# Reshaping an antibody interface against a LuxR-related regulator

The target is a LuxR C-terminal-related transcriptional regulator from Streptomyces, possibly a single domain of it.

Target sequence: MSRPGGRLTAHQLDLLRRFAAGETIQQIAVRDRVAASNVGKTAARLRARLGAKSLPHAVDIGHRLGLLGDER

Its binding site combined an N-terminal loop (G5 to L8), a helix end (R49 to G51), and a helical stretch running into a loop (D60 to G69). The binder was an antibody Fv.

Starting sequences: VH: EVQLQQSGAELVRPGASVKLSCTTSGFGIWDTLIHWVKQRPEQGLEWIGRLLLIIDEMKYDPKFQGKATITVDTSSNTAYLHLSSLTSEDTAVYYCDGLLYPLNEHYWGPGTSVTVSS VL: DIVMTQSPSSLTVTTGEKVTMTCKSSQSLLRSSTGRDLLTWYQQKPGQSPKLLIYWMSNRESGVPDRFTGSGSGTDFTLSISGVQAEDLAVYYCQNSLNIPLTFGAGTKLELK

A model of the two together, with the target as the first chain:
């Protein structure tokens, strides 16, 4: 069965792009002045929405789909 | 089985409009990057545009803006290509092709033949 | 628009020969942020839909025989087929996958003698 459908939120897309740029959960939490656990929960939802096994896998999917500035 | 299904051949008159369908089977359209491609018999492949539903994004070759419009019905897992103000230049086979994630597999539909004749 | 120029327009060869065809882009297809050349190759056999052969210049799609090799960089790209087989009769297209519009080359037709 397929994963639940739906758009990435603007926040999820931003987070994916920041991970692709090399930012860590901790760095994002500090810069955005939010708890690291909240960044972690959003990252888990992003990963689940993409069907990714890990955050690096989610980044690779993002590149393949052109979500990260690559057209395909 | 995973595949893209396309609607049947169209014979239409100049000035009419047509709506071509591309339906995902064996997976959901939310998991797919869909492209539309035109092939005229003597002129190879032309990219028309794409649908990236996960961010609600449609992009087009500027040459096809005003000619082609991509829409989607998520409940039926179907993308549509609308072609308007048809001329003989629009006589072609129209393909959809799709990149499926996370499987990272790429499929082409069988194509829909559109013939514009007076 | 990025112009994709393929040569030759057609080739006639005997089974077992090595075939080389080229694709040149009017602009670099290198995405510096990833180090990847965003060039795609397709095969279209007579009466069939195109099939993806190679993405990102050199990555073979699943199920594509290893006799198909993509190479090149920047603006100059090559598709090679080592030991051509009868089922390789097709038109081969390259495509710019870097920037919209995602333009195709005119194709190279491979014919067998």

Antibody residues are marked HC (heavy chain) or LC (light chain) and numbered sequentially along each chain; unmarked residues belong to the target. Each variant was compared with the reference, the best design up to that point. All structures and effects here are a model's predictions, plausible but untested by experiment.

## The light-chain edge and the HC CDR3 tip

LC L38F/LC S97T left predicted binding about the same. The phenylalanine lay against H63, whereas the leucine had met D70, and LC T97 lost the serine's faint contact with E71 and R72. HC L99 gained packing on L65 while HC R50 lost its salt bridge to E71, so gains and losses may have cancelled. Neither substitution was kept.

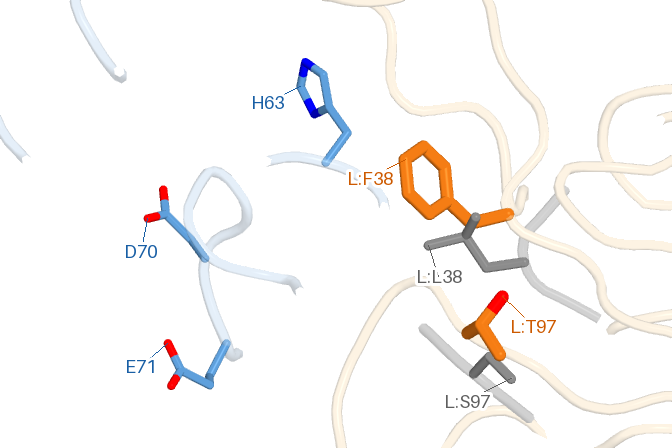
LC L38F/LC S97T near H63, D70 and E71, with old side chains in gray, new ones in orange and target residues in blue. In every panel, a dashed line is a polar contact in that particular model; only those that persist from model to model count as bonds in the text.

HC Y101K/LC R36Y/LC I100N was expected to be a weaker binder. HC Y101 had rested on the hydrophobic patch of L50, I61 and L65; lysine gave that up and placed a positive charge near R3, probably a double penalty. The light-chain substitutions also removed packing on E71 and slight contacts with D60 and H63.

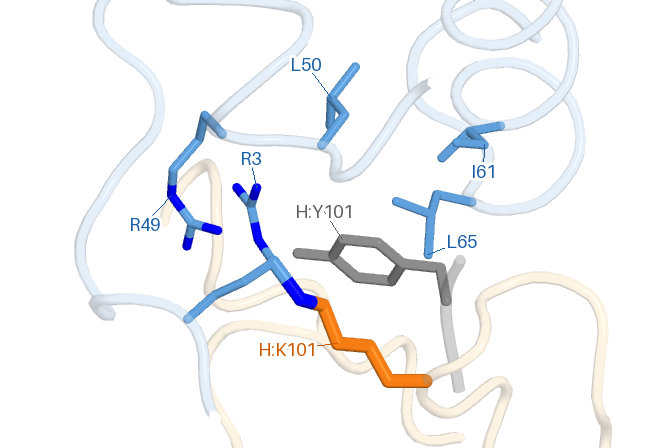
HC Y101K with R3, L50, I61 and L65.

Computed binding went down with HC L99E/HC Y101M. Methionine kept the backbone hydrogen bond to R3 but reached only L65 of the patch. The glutamate formed no salt bridge with R64, which lost its packing against both HC L99 and LC Y55. A nearby opposite charge does not guarantee a pairing.

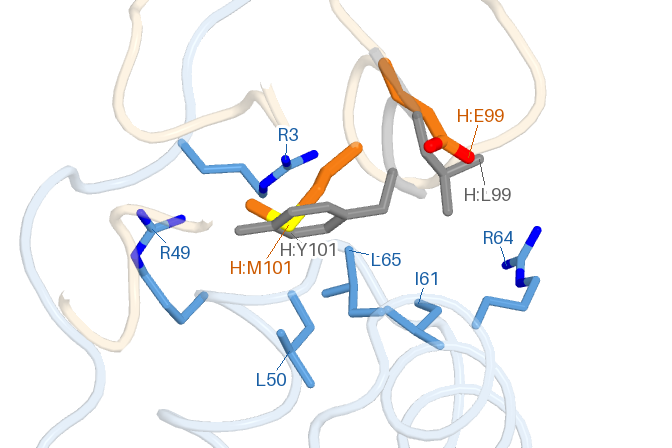
HC L99E/HC Y101M with L50, I61, R64 and L65.

## HC CDR2 and the hydrophobic patch

For HC R50K/HC I54Y/LC I100V, predicted binding was much weaker. HC I54 had nestled against L8 and R49 and shared a backbone hydrogen bond with L8. Tyrosine may have been too bulky there, but the variant could not be placed reliably on the target, leaving its contacts unknown.

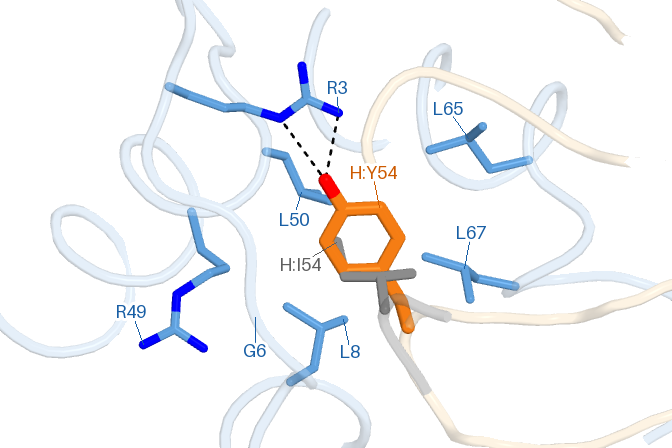
HC I54Y with L8, R49, L50 and L67.

HC L53G/HC Y101F was predicted to be damaging. Phenylalanine, lacking the tyrosine hydroxyl, held L50 and L65 but no longer reached I61. Glycine removed a glancing contact with R7 and may also have loosened the CDR2 loop.

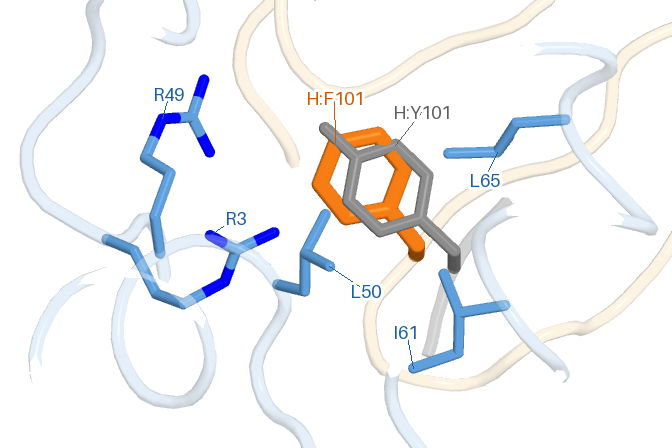
HC Y101F with L50, I61 and L65.

Computed binding fell sharply with HC R50V/HC I54W. Valine could not replace the arginine's salt bridge to E71, and tryptophan put a large ring where isoleucine had fitted beside L8. Crowding was again plausible, although no dependable structure emerged to confirm it.

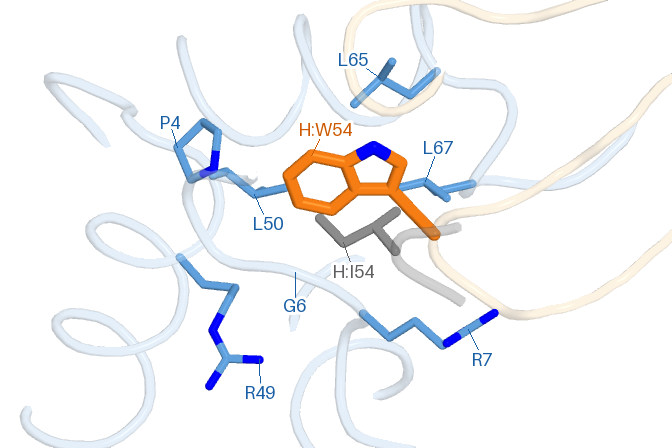
HC I54W with R7, R49, L50 and L67.

HC Y101W/LC N59I was expected to be a stronger binder and became the reference. Tryptophan kept the packing on I61 and L65 and made a hydrogen bond to the L50 backbone, a pairing of roles that suits a broad ring with an NH donor. LC position 59 had no lasting contact before or after, making tryptophan the likelier, though unproven, cause. The antibody shifted, losing the HC L52 contact with L67 and the salt bridges from HC R50 and HC K59 to E71, which suggested that those bridges were dispensable.

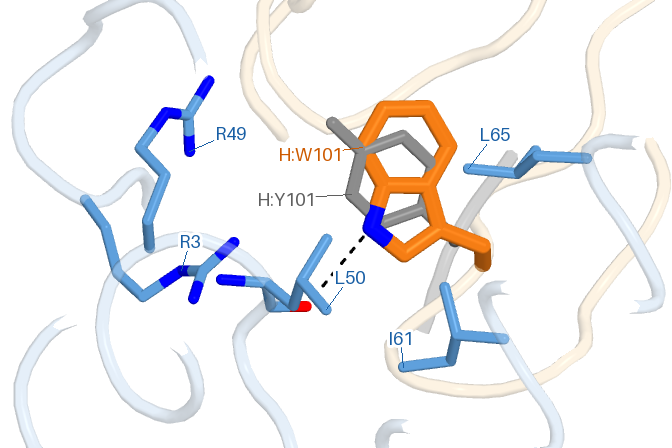
HC Y101W with L50, I61 and L65.

## Around the target's N-terminal loop

HC D31S/HC D56Y/LC T34M was predicted to be highly damaging. Serine lost the salt bridges to R3 and R49, and tyrosine still lay against R7 but could not pair with its charge. LC M34 met H63 as threonine had. The antibody moved and HC W101 left L65; removing two acids from an arginine-rich surface probably explained much of the decline.

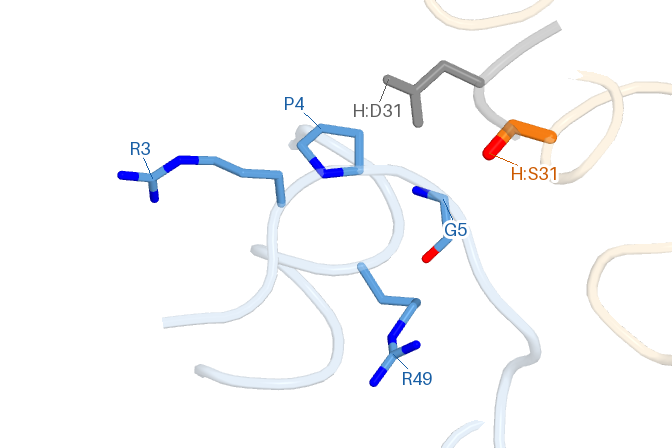
HC D31S with R3, P4, G5 and R49.

Predicted binding was far weaker for HC G28N/HC L52V/HC I55L/HC L99Y. The shorter valine only grazed L65, where leucine had packed. However, HC L55 retained L67, HC N28 brushed G5, and HC Y99 added a hydrogen bond to R64, so the contacts did not readily explain so large a drop.

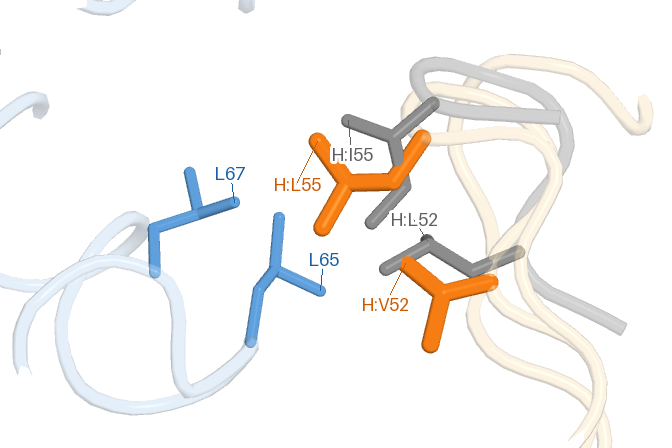
HC L52V/HC I55L with L65 and L67.

HC G26P/HC D31N/HC D56S/LC Y55D was expected to be a much weaker binder. Asparagine resembles aspartate in size but is neutral, and the bridges to R3 and R49 disappeared. Serine reduced the R7 salt bridge to a hydrogen bond. Lost charge again seemed relevant, although the antibody also shifted, LC D55 lost the tyrosine's packing on R64, and HC P26 lost a marginal contact with M1.

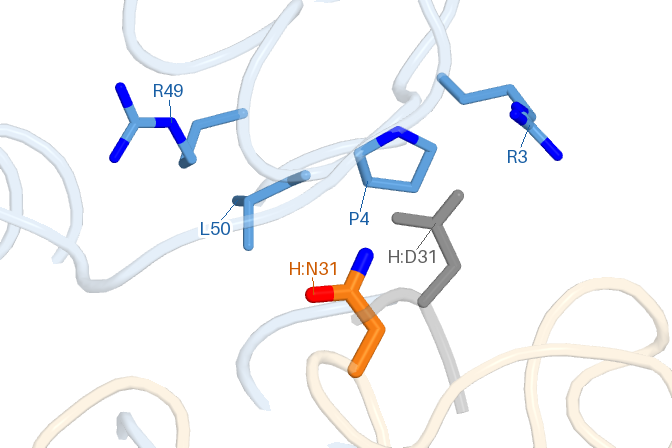
HC D31N with R3, P4, R49 and L50.

With HC W30Y/HC D56G, computed binding went down. Tryptophan had spanned G5, G6 and R7, whereas tyrosine covered only G6. Glycine gave up both packing and charge pairing with R7, so the hold on this loop probably loosened. The HC R50 bridge to E71 returned in the shifted complex without making up the difference.

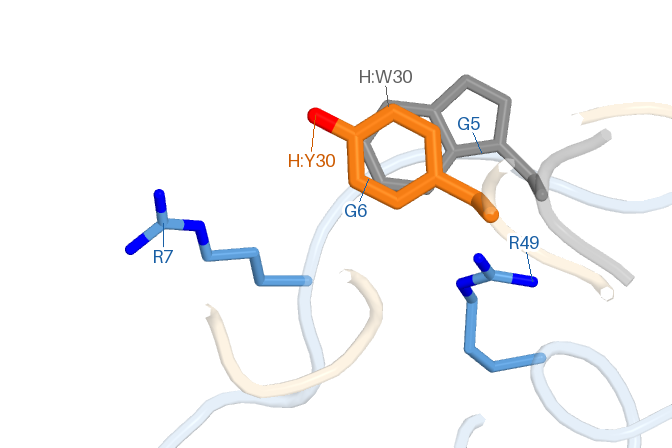
HC W30Y with G5, G6, R7 and R49.

With HC W30D/HC I54L/LC T34A, computed binding went up, and this variant became the reference. Aspartate covered less of the loop, keeping G5, but its backbone hydrogen-bonded to R49 and its charge may have suited the nearby arginines. Leucine preserved both contacts with L8 and added packing on R49, while alanine still met H63. As the antibody resettled, HC W101 traded its L50 hydrogen bond for packing, and HC D31 lost its bridge to R3. No single substitution could be credited.

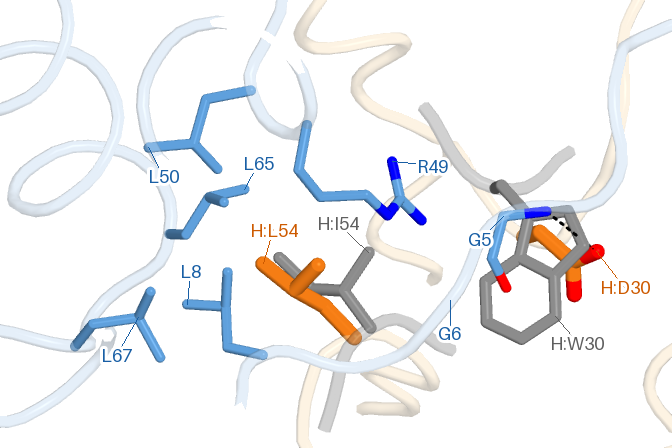
HC W30D/HC I54L with G5, G6, L8 and R49.

## The surfaces at G51 and H63

HC P102I/HC H106Y/LC S32R/LC L38F was predicted to be advantageous, and all four substitutions entered the reference. Isoleucine settled against G51, which proline had only skimmed; a glycine leaves backbone exposed for such packing. LC F38 reached H63, where leucine now had no stable contact. HC Y106 brushed R64 and LC R32 stayed clear of the target. LC L38F had appeared earlier in a neutral variant, so any benefit from it may have depended on its surroundings.

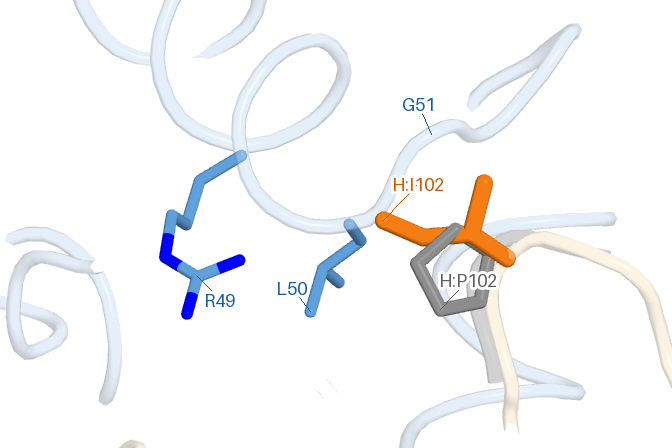
HC P102I with R49, L50 and G51.

## HC CDR2 beside L8 and L67

HC I55Y/HC I102M/LC R31K/LC Y55V made predicted binding much weaker. HC Y55 kept L8 but left L67 for A10 and L13, and methionine met L50 instead of G51. Lysine exchanged a hydrogen bond to H63 for one to the L68 backbone, while LC V55 scarcely reached R64. The new contacts apparently could not replace the old ones.

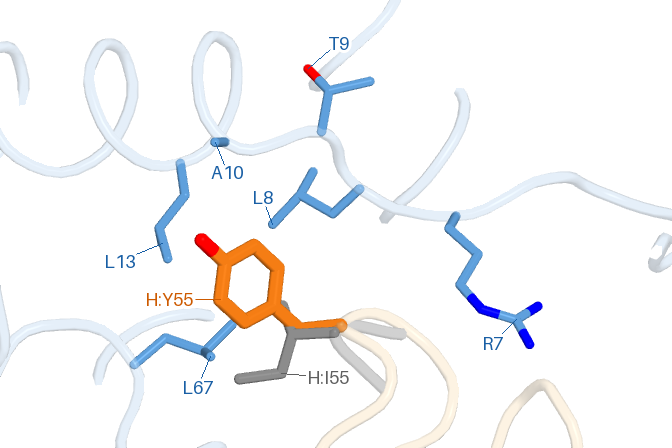
HC I55Y with L8, A10, L13 and L67.

HC R50Y/HC L54Y was predicted to be severely damaging. HC R50 had been only marginally engaged, and its replacement made no lasting contact. HC Y54 touched more residues than leucine, adding L50 and L67, but lost the backbone hydrogen bond to L8. The ring may have pushed the two backbones apart, a reminder that more contact need not mean a better fit.

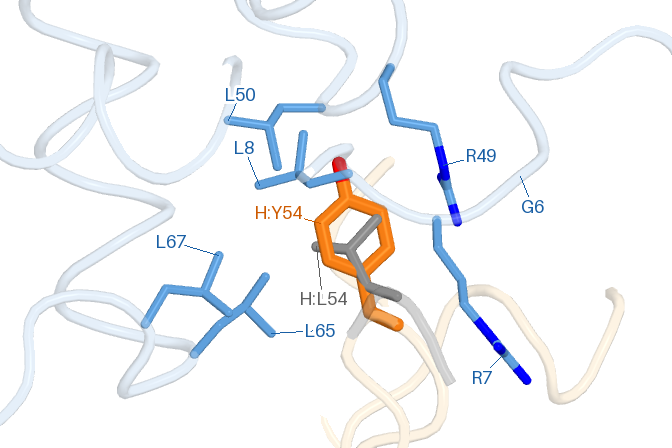
HC L54Y with L8, R49, L50 and L67.

## The rim near A20 and H63

HC N104D/HC E105R/LC S33L was predicted to be tolerated, with no clear gain, so the reference stood. Aspartate turned a hydrogen bond with R64 into a salt bridge, leucine packed against A20, and HC R105 found no partner. LC R31 lost its hold on H63, possibly offsetting the additions.

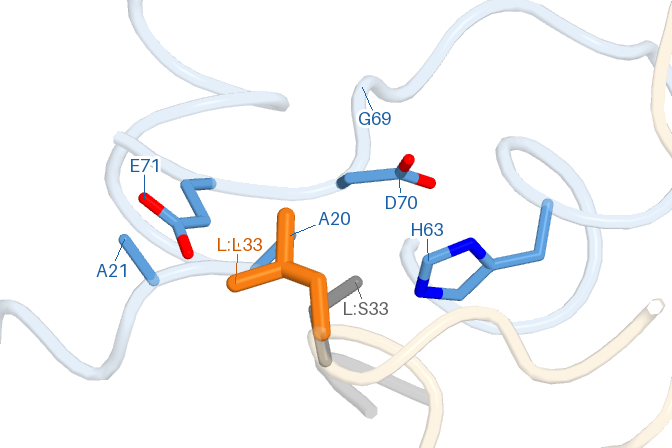
LC S33L with A20, A21, H63 and D70.

Computed binding was essentially unchanged for HC E57S/LC S33L/LC L98Y, which was not carried forward. This time leucine merely brushed A20 and H63, as serine had. LC Y98 grazed D70, and HC position 57 remained out of contact. LC R31 again let go of H63, suggesting that LC L33 disturbed its neighbour.

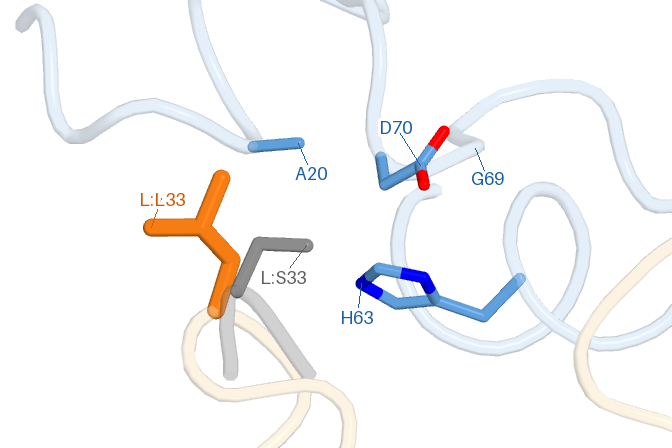
LC S33L with A20, H63, G69 and D70.

## What the target asks of a binder

The best design combined HC W30D/I54L/Y101W/P102I/H106Y with LC S32R/T34A/L38F/N59I. It was expected to be a much stronger binder than the starting antibody, and its interface was modelled with confidence.

Final sequences: VH: EVQLQQSGAELVRPGASVKLSCTTSGFGIDDTLIHWVKQRPEQGLEWIGRLLLLIDEMKYDPKFQGKATITVDTSSNTAYLHLSSLTSEDTAVYYCDGLLWILNEYYWGPGTSVTVSS VL: DIVMTQSPSSLTVTTGEKVTMTCKSSQSLLRRSAGRDFLTWYQQKPGQSPKLLIYWMSIRESGVPDRFTGSGSGTDFTLSISGVQAEDLAVYYCQNSLNIPLTFGAGTKLELK

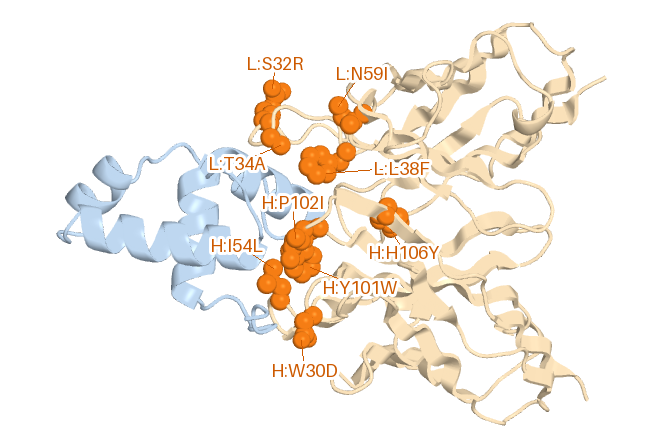
The whole final complex, with the target in pale blue, the binder in pale orange and side chains that differ from the start as orange spheres.

The predictions favor a hydrophobic centre: tryptophan at HC 101 over L50, I61 and L65, and aliphatic side chains at HC 52, 54 and 55 against L8, L65 and L67, with the backbone bond from HC 54 to L8 intact. Beside it, they favor aspartates at HC 31 and 56 to pair with R49 and R7. The best design also covered G51 with HC I102, held H63 with LC R31 and LC F38, and surrounded R64 with HC L99, HC N104, LC Y55 and LC W56. Salt bridges to E71 and R3 appeared optional.

The predictions argue against aromatic rings at HC 54 or 55, lysine, methionine or phenylalanine at HC 101, neutral replacements for HC D31 and HC D56, and small residues in place of LC Y55. These preferences are inferences, because substitutions always came in groups; every aromatic at HC 54, for example, came with a change at HC R50.